# Design review: a minibinder against a Pseudomonas DUF1652 protein

The target was a DUF1652 domain-containing protein from an unclassified Pseudomonas, and the sequence used may represent a single domain.

Target sequence: MFLSALELRNIIESSFLPKRCQCTLSPDLSMTVKVYSDRETDHLDLFVTGIDAQRLNGCREIKELLVGLRSDLEHHVIEHPYSSKSKAH

The starting design was a helical minibinder of 88 residues: SLKLIYLILMFLLFSLLEEAGLGEIGEERFDKQWEAVRSENFEENMREALEEAEEVVEEIEEREDISEEARELIKIVKKLIEELKESQ

Predicted complex (target, then binder):
Amino acid sequence: MFLSALELRNIIESSFLPKRCQCTLSPDLSMTVKVYSDRETDHLDLFVTGIDAQRLNGCREIKELLVGLRSDLEHHVIEHPYSSKSKAH
Amino acid sequence: SLKLIYLILMFLLFSLLEEAGLGEIGEERFDKQWEAVRSENFEENMREALEEAEEVVEEIEEREDISEEARELIKIVKKLIEELKESQ
């Protein structure tokens, strides 16, 4: 893995600016991404679980993850378990 | 670290280009910037990339059709560019 866990979380959290984002990584390398609304306190615009951080072994992989998550935001897909196949929808 | 801040800029600039409808250009720039990060001449290549990033941001900022969120993103990107230039 070319980035530390802290660096990876920092990049993902920063990539949704100006929206506030919380990225957490469990010991089994399962990642959760929460993106909060700027308009309403404690309202989530996105809540995706089960992201396999071991597959994020390059910047292109991280870019593809972020593209999929932004597509979910645009299409108002707020809460779901992550699937690489579903991001093609 | 300087490299981490630059990587954050890479991803934010990519996001800005997608927001502006310039996603194909964003893909091309992202790949070029990634190669610069991996080079032995990173600091020199970063300086050149920062100048290019400023030009892109100014072009997008002049557009009347960008969202309020994109305008806030522009401010953040400009701040990161300035921080990286000051670290030189």

The site on the target spanned two helical stretches, one bearing Glu7, Asn10, Ile11, Ser14 and Ser15, the other Cys59, Arg60, Ile62, Lys63, Leu66, Val67 and Arg70. Loop residues, including Met1, Leu17 and Pro18, completed it. The binder faced this surface with helices 1, 2 and 4.

All structures and binding outcomes here were computed predictions, with nothing measured. Each variant was built on and compared with the baseline, the best design up to that point.

## The middle and start of helix 1

The model predicted that F11V weakened the interface. Binder Phe11, in helix 1, had reached both target helices, touching Ile11, Cys59, Ile62, Lys63 and Leu66. Valine met only target Ile11 and Ser15, and was probably too short to bridge the site.

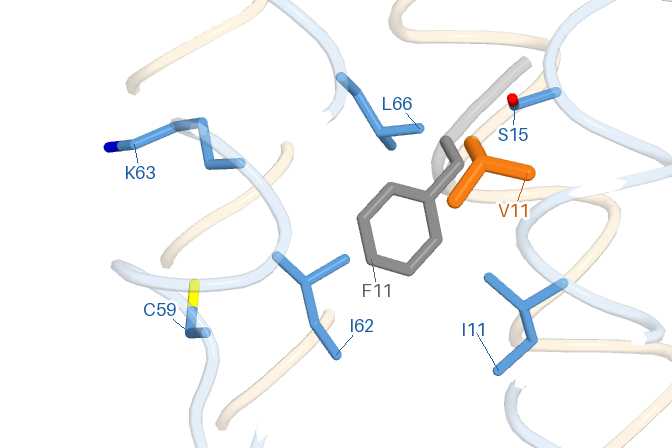
F11V, with the old side chain in gray, the new one in orange, and target residues including Ile11, Ile62 and Leu66 in blue. Here and below, any dashes link polar atoms that lie close in one sampled model; the text follows the consensus of the predictions, so the two can differ.

When L4Y was introduced into the baseline, predicted binding was essentially unchanged. Near the start of helix 1, tyrosine lay against target Glu7 and Ile11 as leucine had, and added a hydrogen bond to Asn10, while binder Ile8 lost contact with Ile11. The new bond brought no net benefit, and Leu4 stayed.

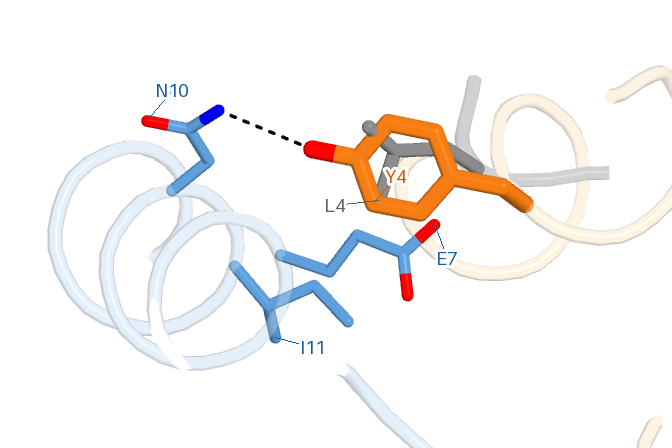
L4Y beside target Glu7, Asn10 and Ile11.

Carrying L4N, the binder was expected to bind less readily. Asparagine only grazed target Glu7, Asn10 and Ile11. Set beside the tyrosine result, this suggested that position 4 needed enough nonpolar surface to cover target Ile11, which a short amide could not supply.

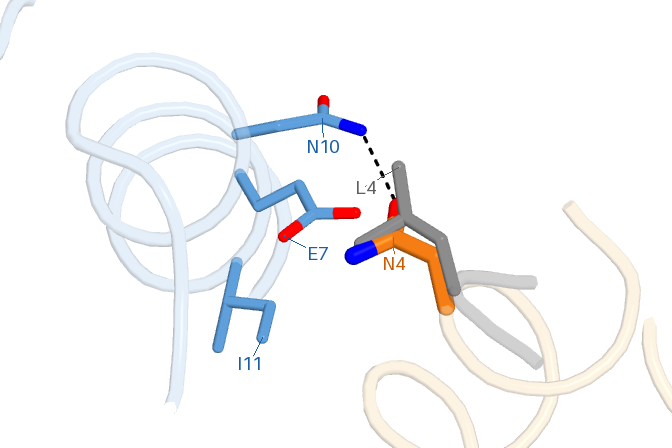
L4N with target Glu7, Asn10 and Ile11.

## Helix 4 and the target loop

Under the E72D variant, the modelled interaction was unaffected. The shorter acid in helix 4 still rested on target Pro18, although binder Glu69 lost its contact with that proline. Side-chain length seemed to matter little here, and the substitution was not kept.

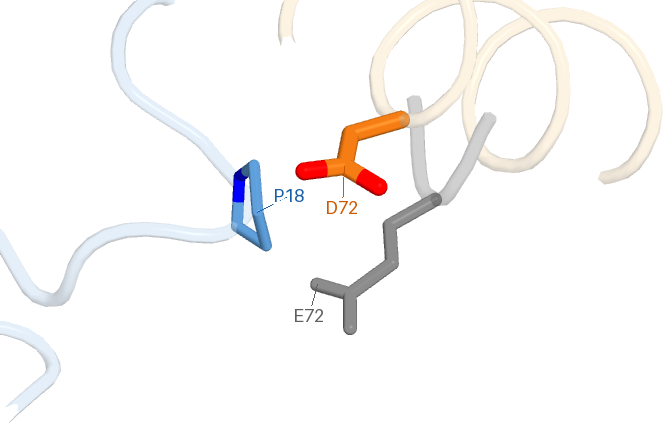
E72D next to target Pro18.

According to the model, L73I left the interface intact. Binder Leu73 had only brushed target Leu17, and isoleucine brushed Leu17 and Pro18. Exchanging similar hydrophobic residues at so light a contact plausibly changed little, and the starting design remained the baseline.

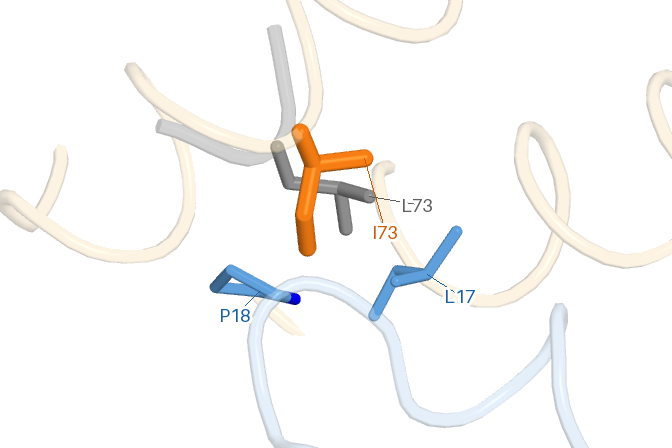
L73I near target Leu17 and Pro18.

## Along helix 1 and into a binder loop

When Y6F, L12T and N41D were introduced together, predicted binding fell sharply. The model could not place the binder with confidence, so no new contacts could be read. Of the original residues, only Leu12 in helix 1 had steadily touched the target, at Ser15. Binder Tyr6, in the same helix, and Asn41, in a loop, had not, but this variant alone could not assign the loss.

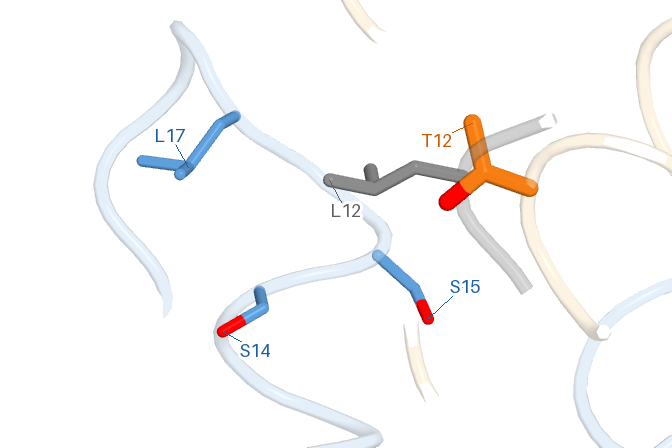
L12T, one of the three substitutions, with target Ser14, Ser15 and Leu17.

With L12T alone, the binder was predicted to bind far less readily. Threonine lost the contact with target Ser15 and found no steady replacement, so this substitution was enough to cause a large loss. Being shorter, more polar and branched near the backbone, threonine may have both fallen short of the target and suited the helix less well.

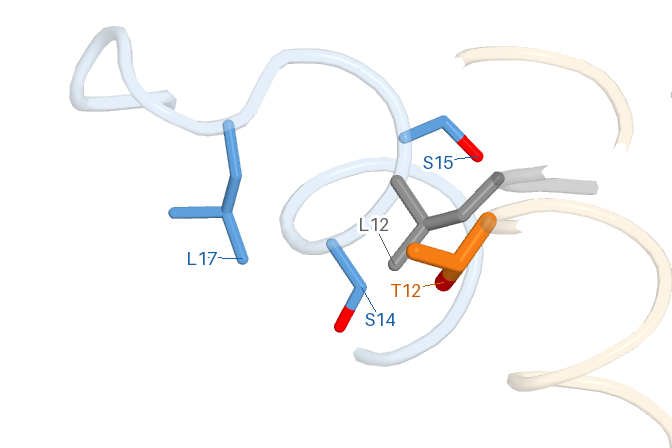
L12T as a single substitution, beside target Ser14, Ser15 and Leu17.

Under E19H, the computed interaction was favoured, and this variant became the baseline. Neither glutamate nor histidine at this helix 1 position made steady contact with the target, so the contacts did not explain the gain. An indirect effect of removing a negative charge was possible but untested.

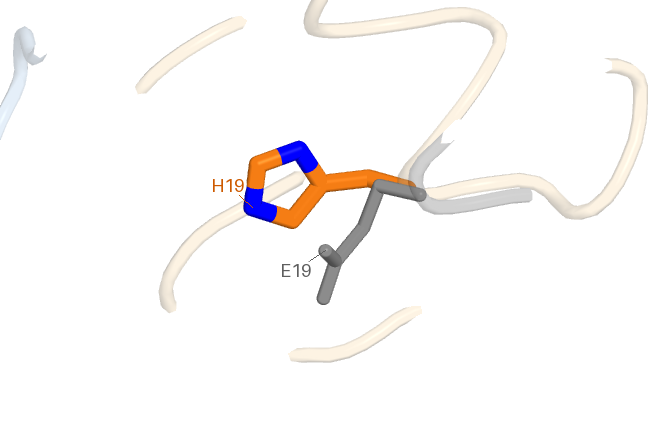
E19H, with no target residue close enough to be drawn.

## The face formed by helices 1 and 2

The model indicated that F14M, F30Y and W34Y together greatly weakened the interface. No reliable bound arrangement emerged. In the baseline, Phe14 of helix 1 had covered target Lys63 and Val67, while in helix 2 Phe30 had met target Cys59 and Lys63, and Trp34 target Phe2 and Cys59. Losing a ring at position 14 or burying a hydroxyl at 30 could have been costly, but the effects were not separated.

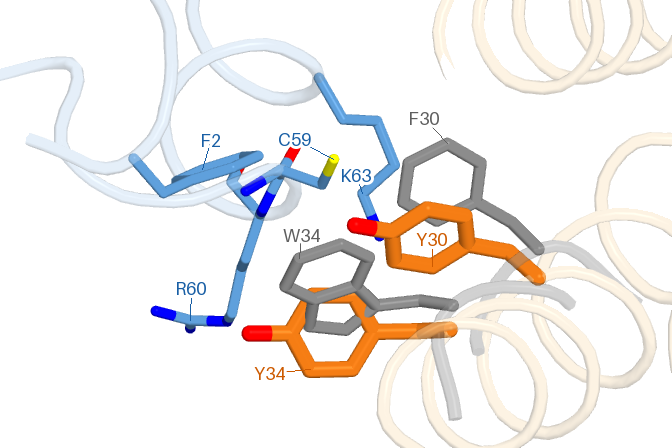
W34Y and F30Y laid onto the earlier design's pose, with target Phe2, Cys59, Arg60 and Lys63.

When L4Y, I8L and E18M were made in helix 1, predicted binding stayed about the same. Binder Tyr4 preserved the contacts with target Glu7 and Ile11, Leu8 still met Ile11, and Met18 skimmed target Arg70 as glutamate had. Binder Ser15 gained hydrogen bonds to Arg70 and the backbone of target Ser15, while binder Leu7 and Ile76 lost their contacts with target Ile11 and Pro18, respectively. Gains and losses may have cancelled, and the set was not adopted.

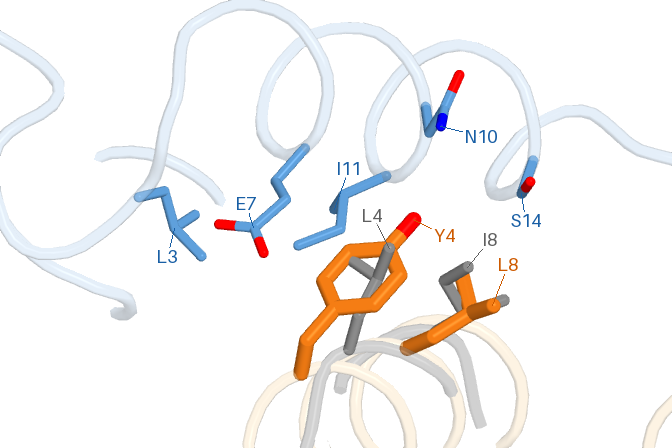
L4Y and I8L with target Leu3, Glu7, Asn10, Ile11 and Ser14.

Given L12T again, now alongside His19, the binder was expected to bind much less readily. Position 12 again lost its hold on target Ser15, and binder Ile76 also parted from target Pro18. The repeat supported the inference that leucine's reach or nonpolar character mattered here.

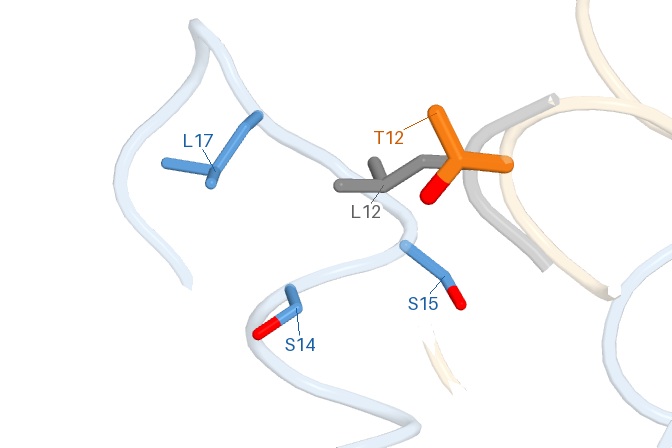
L12T shown with target Ser14, Ser15 and Leu17.

Under the variant combining L4F, F11L and D31E, the modelled interaction was strongly disfavoured. Binder Phe4 added a contact with target Asn10, and Glu31 in helix 2 reached target Cys59 and formed a salt bridge with Lys63. Binder Leu11, however, kept only target Ile11, giving up Cys59, Ile62, Lys63 and Leu66. The resemblance to F11V made the missing ring the likeliest cause, though it was not isolated.

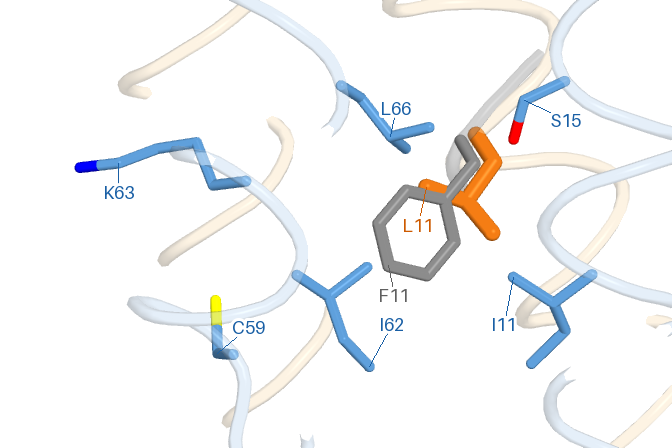
F11L among target Ile11, Ser15, Cys59, Ile62, Lys63 and Leu66.

The model predicted a much weaker interface for L7H, E27D and E72L together. The contacts explained little: binder His7 in helix 1 still touched target Ile11, Asp27 in helix 2 kept the salt bridge to target Lys63, and Leu72 stayed on target Pro18. Only binder Ile76 lost a contact, also with Pro18. Polar histidine may have been a poor neighbour for Ile11, but the other substitutions could not be excluded.

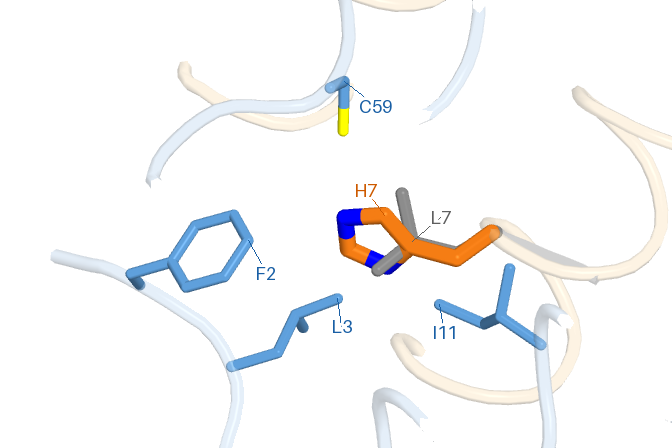
L7H with target Phe2, Leu3, Ile11 and Cys59.

When F11E was placed in the baseline, predicted binding was severely weakened. The model no longer settled on a trustworthy pose. Glutamate would have put a charge where the phenyl ring had lain among target Ile11, Ile62 and Leu66, probably sacrificing nonpolar contact while paying to strip water from the carboxylate.

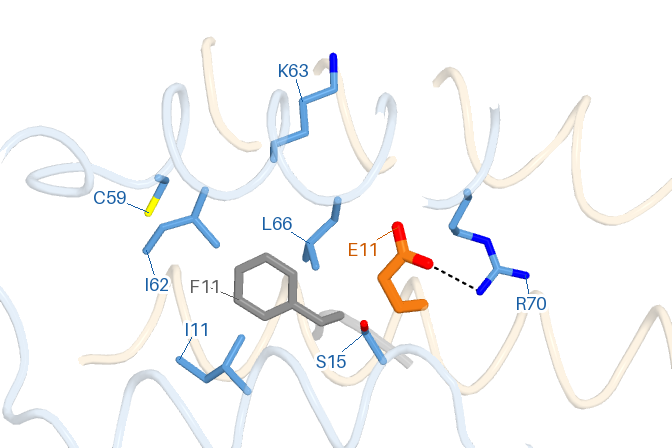
F11E with target residues including Ile11, Ile62, Lys63, Leu66 and Arg70.

Bearing L4Y in addition to His19, the binder was computed to bind much as before. Tyrosine again kept target Glu7 and Ile11 and hydrogen-bonded to Asn10. Nearby, binder Leu7 shifted from target Ile11 to Cys59, binder Ser15 bonded to the backbone of target Ser15, and binder Ile8 and Leu12 lost contacts. The rearrangement gave no clear advantage, and the baseline stood.

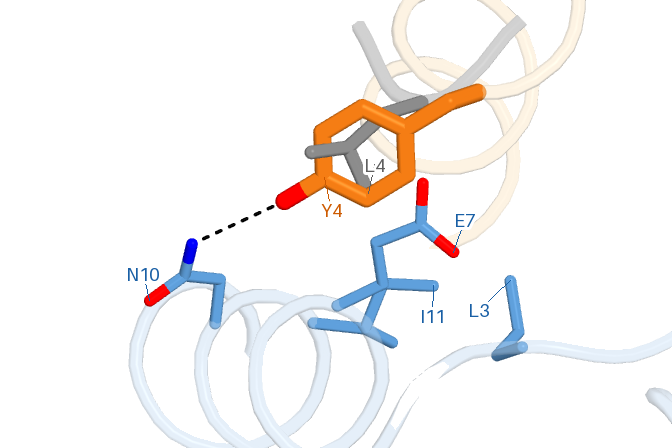
L4Y beside target Leu3, Glu7, Asn10 and Ile11.

Under F14Q, S15E and E27F together, the predicted interaction was heavily disfavoured. Binder Glu15 gained a salt bridge to target Arg70, but Gln14 lost target Val67 while keeping Lys63. Binder Phe27 lay against target Arg60 and Lys63 without the former salt bridge, and binder Phe30 lost Lys63. The new charge pair apparently could not offset the disruption around that lysine, although no single substitution could be blamed.

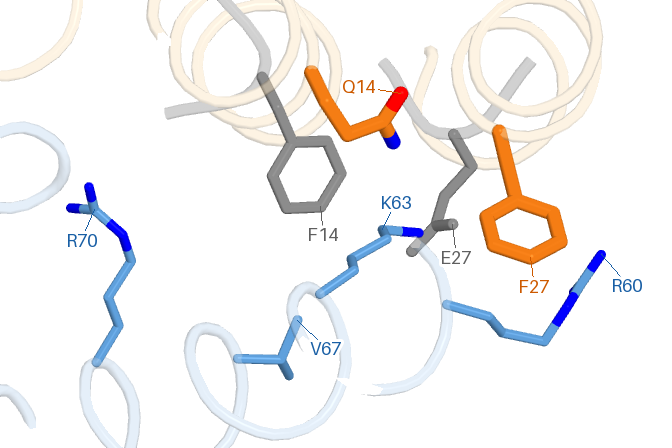
F14Q and E27F with target Arg60, Lys63, Val67 and Arg70.

The model predicted that L4Y, I8L and W34D together strengthened the interface, and all three entered the baseline. Binder Tyr4 and Leu8 maintained the contacts of the residues they replaced. In helix 2, Asp34 gave up tryptophan's packing against target Phe2 and Cys59, and only lightly approached Cys59 and Arg60. Elsewhere, binder Leu12 moved from target Ser15 to Ser14, binder Ser15 bonded to the target backbone, and binder Leu73 settled against target Leu17, while binder Leu7 left Ile11 and Ile76 left Pro18.

Because L4Y and I8L had been neutral alongside E18M, W34D was a plausible contributor, perhaps by removing bulk or placing an acid near target Arg60. It was never tested alone, so the gain belonged to the combination.

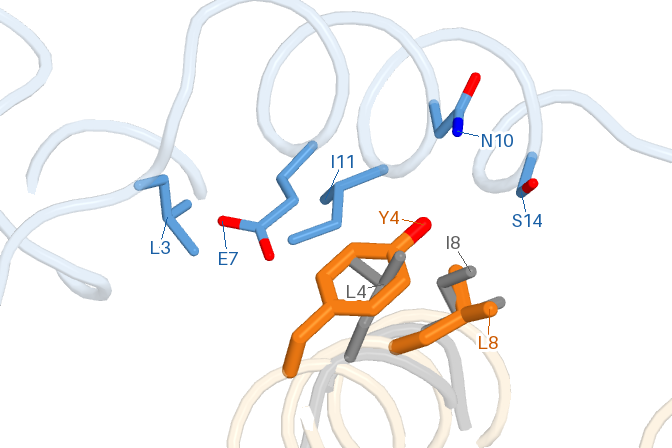
L4Y and I8L near target Leu3, Glu7, Asn10, Ile11 and Ser14.

## The whole interface

The best design carried L4Y, I8L, E19H and W34D, and its predicted binding was far better than that of the start, with a confidently modelled interface.

Final sequence: SLKYIYLLLMFLLFSLLEHAGLGEIGEERFDKQDEAVRSENFEENMREALEEAEEVVEEIEEREDISEEARELIKIVKKLIEELKESQ

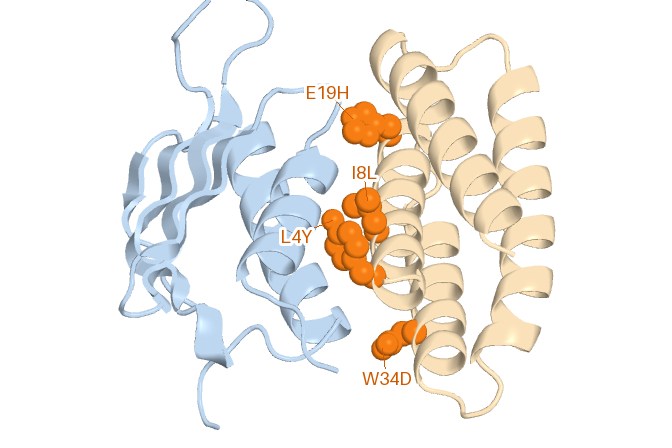
The final complex, with the target in pale blue, the binder in pale orange and the side chains that differ from the start as orange spheres.

The predictions favoured a largely nonpolar face on helix 1, centred on binder Phe11 bridging both target helices and Leu12 lying against target Ser14 or Ser15. Around target Ile11, they accepted leucine or tyrosine at binder position 4 and isoleucine or leucine at 8. Combined substitutions argued, less directly, for keeping binder Leu7 nonpolar and surrounding target Lys63 with aromatic Phe14 and Phe30 and acidic Glu27. The best design also had histidine at 19, paired binder Asp31 with target Arg60, and did without a large aromatic at 34. Helix 4 tolerated conservative changes opposite target Leu17 and Pro18.

The predictions disfavoured a smaller or charged residue at binder position 11, threonine at 12 and asparagine at 4. New salt bridges did not rescue the predicted binding of variants that gave up central nonpolar contacts.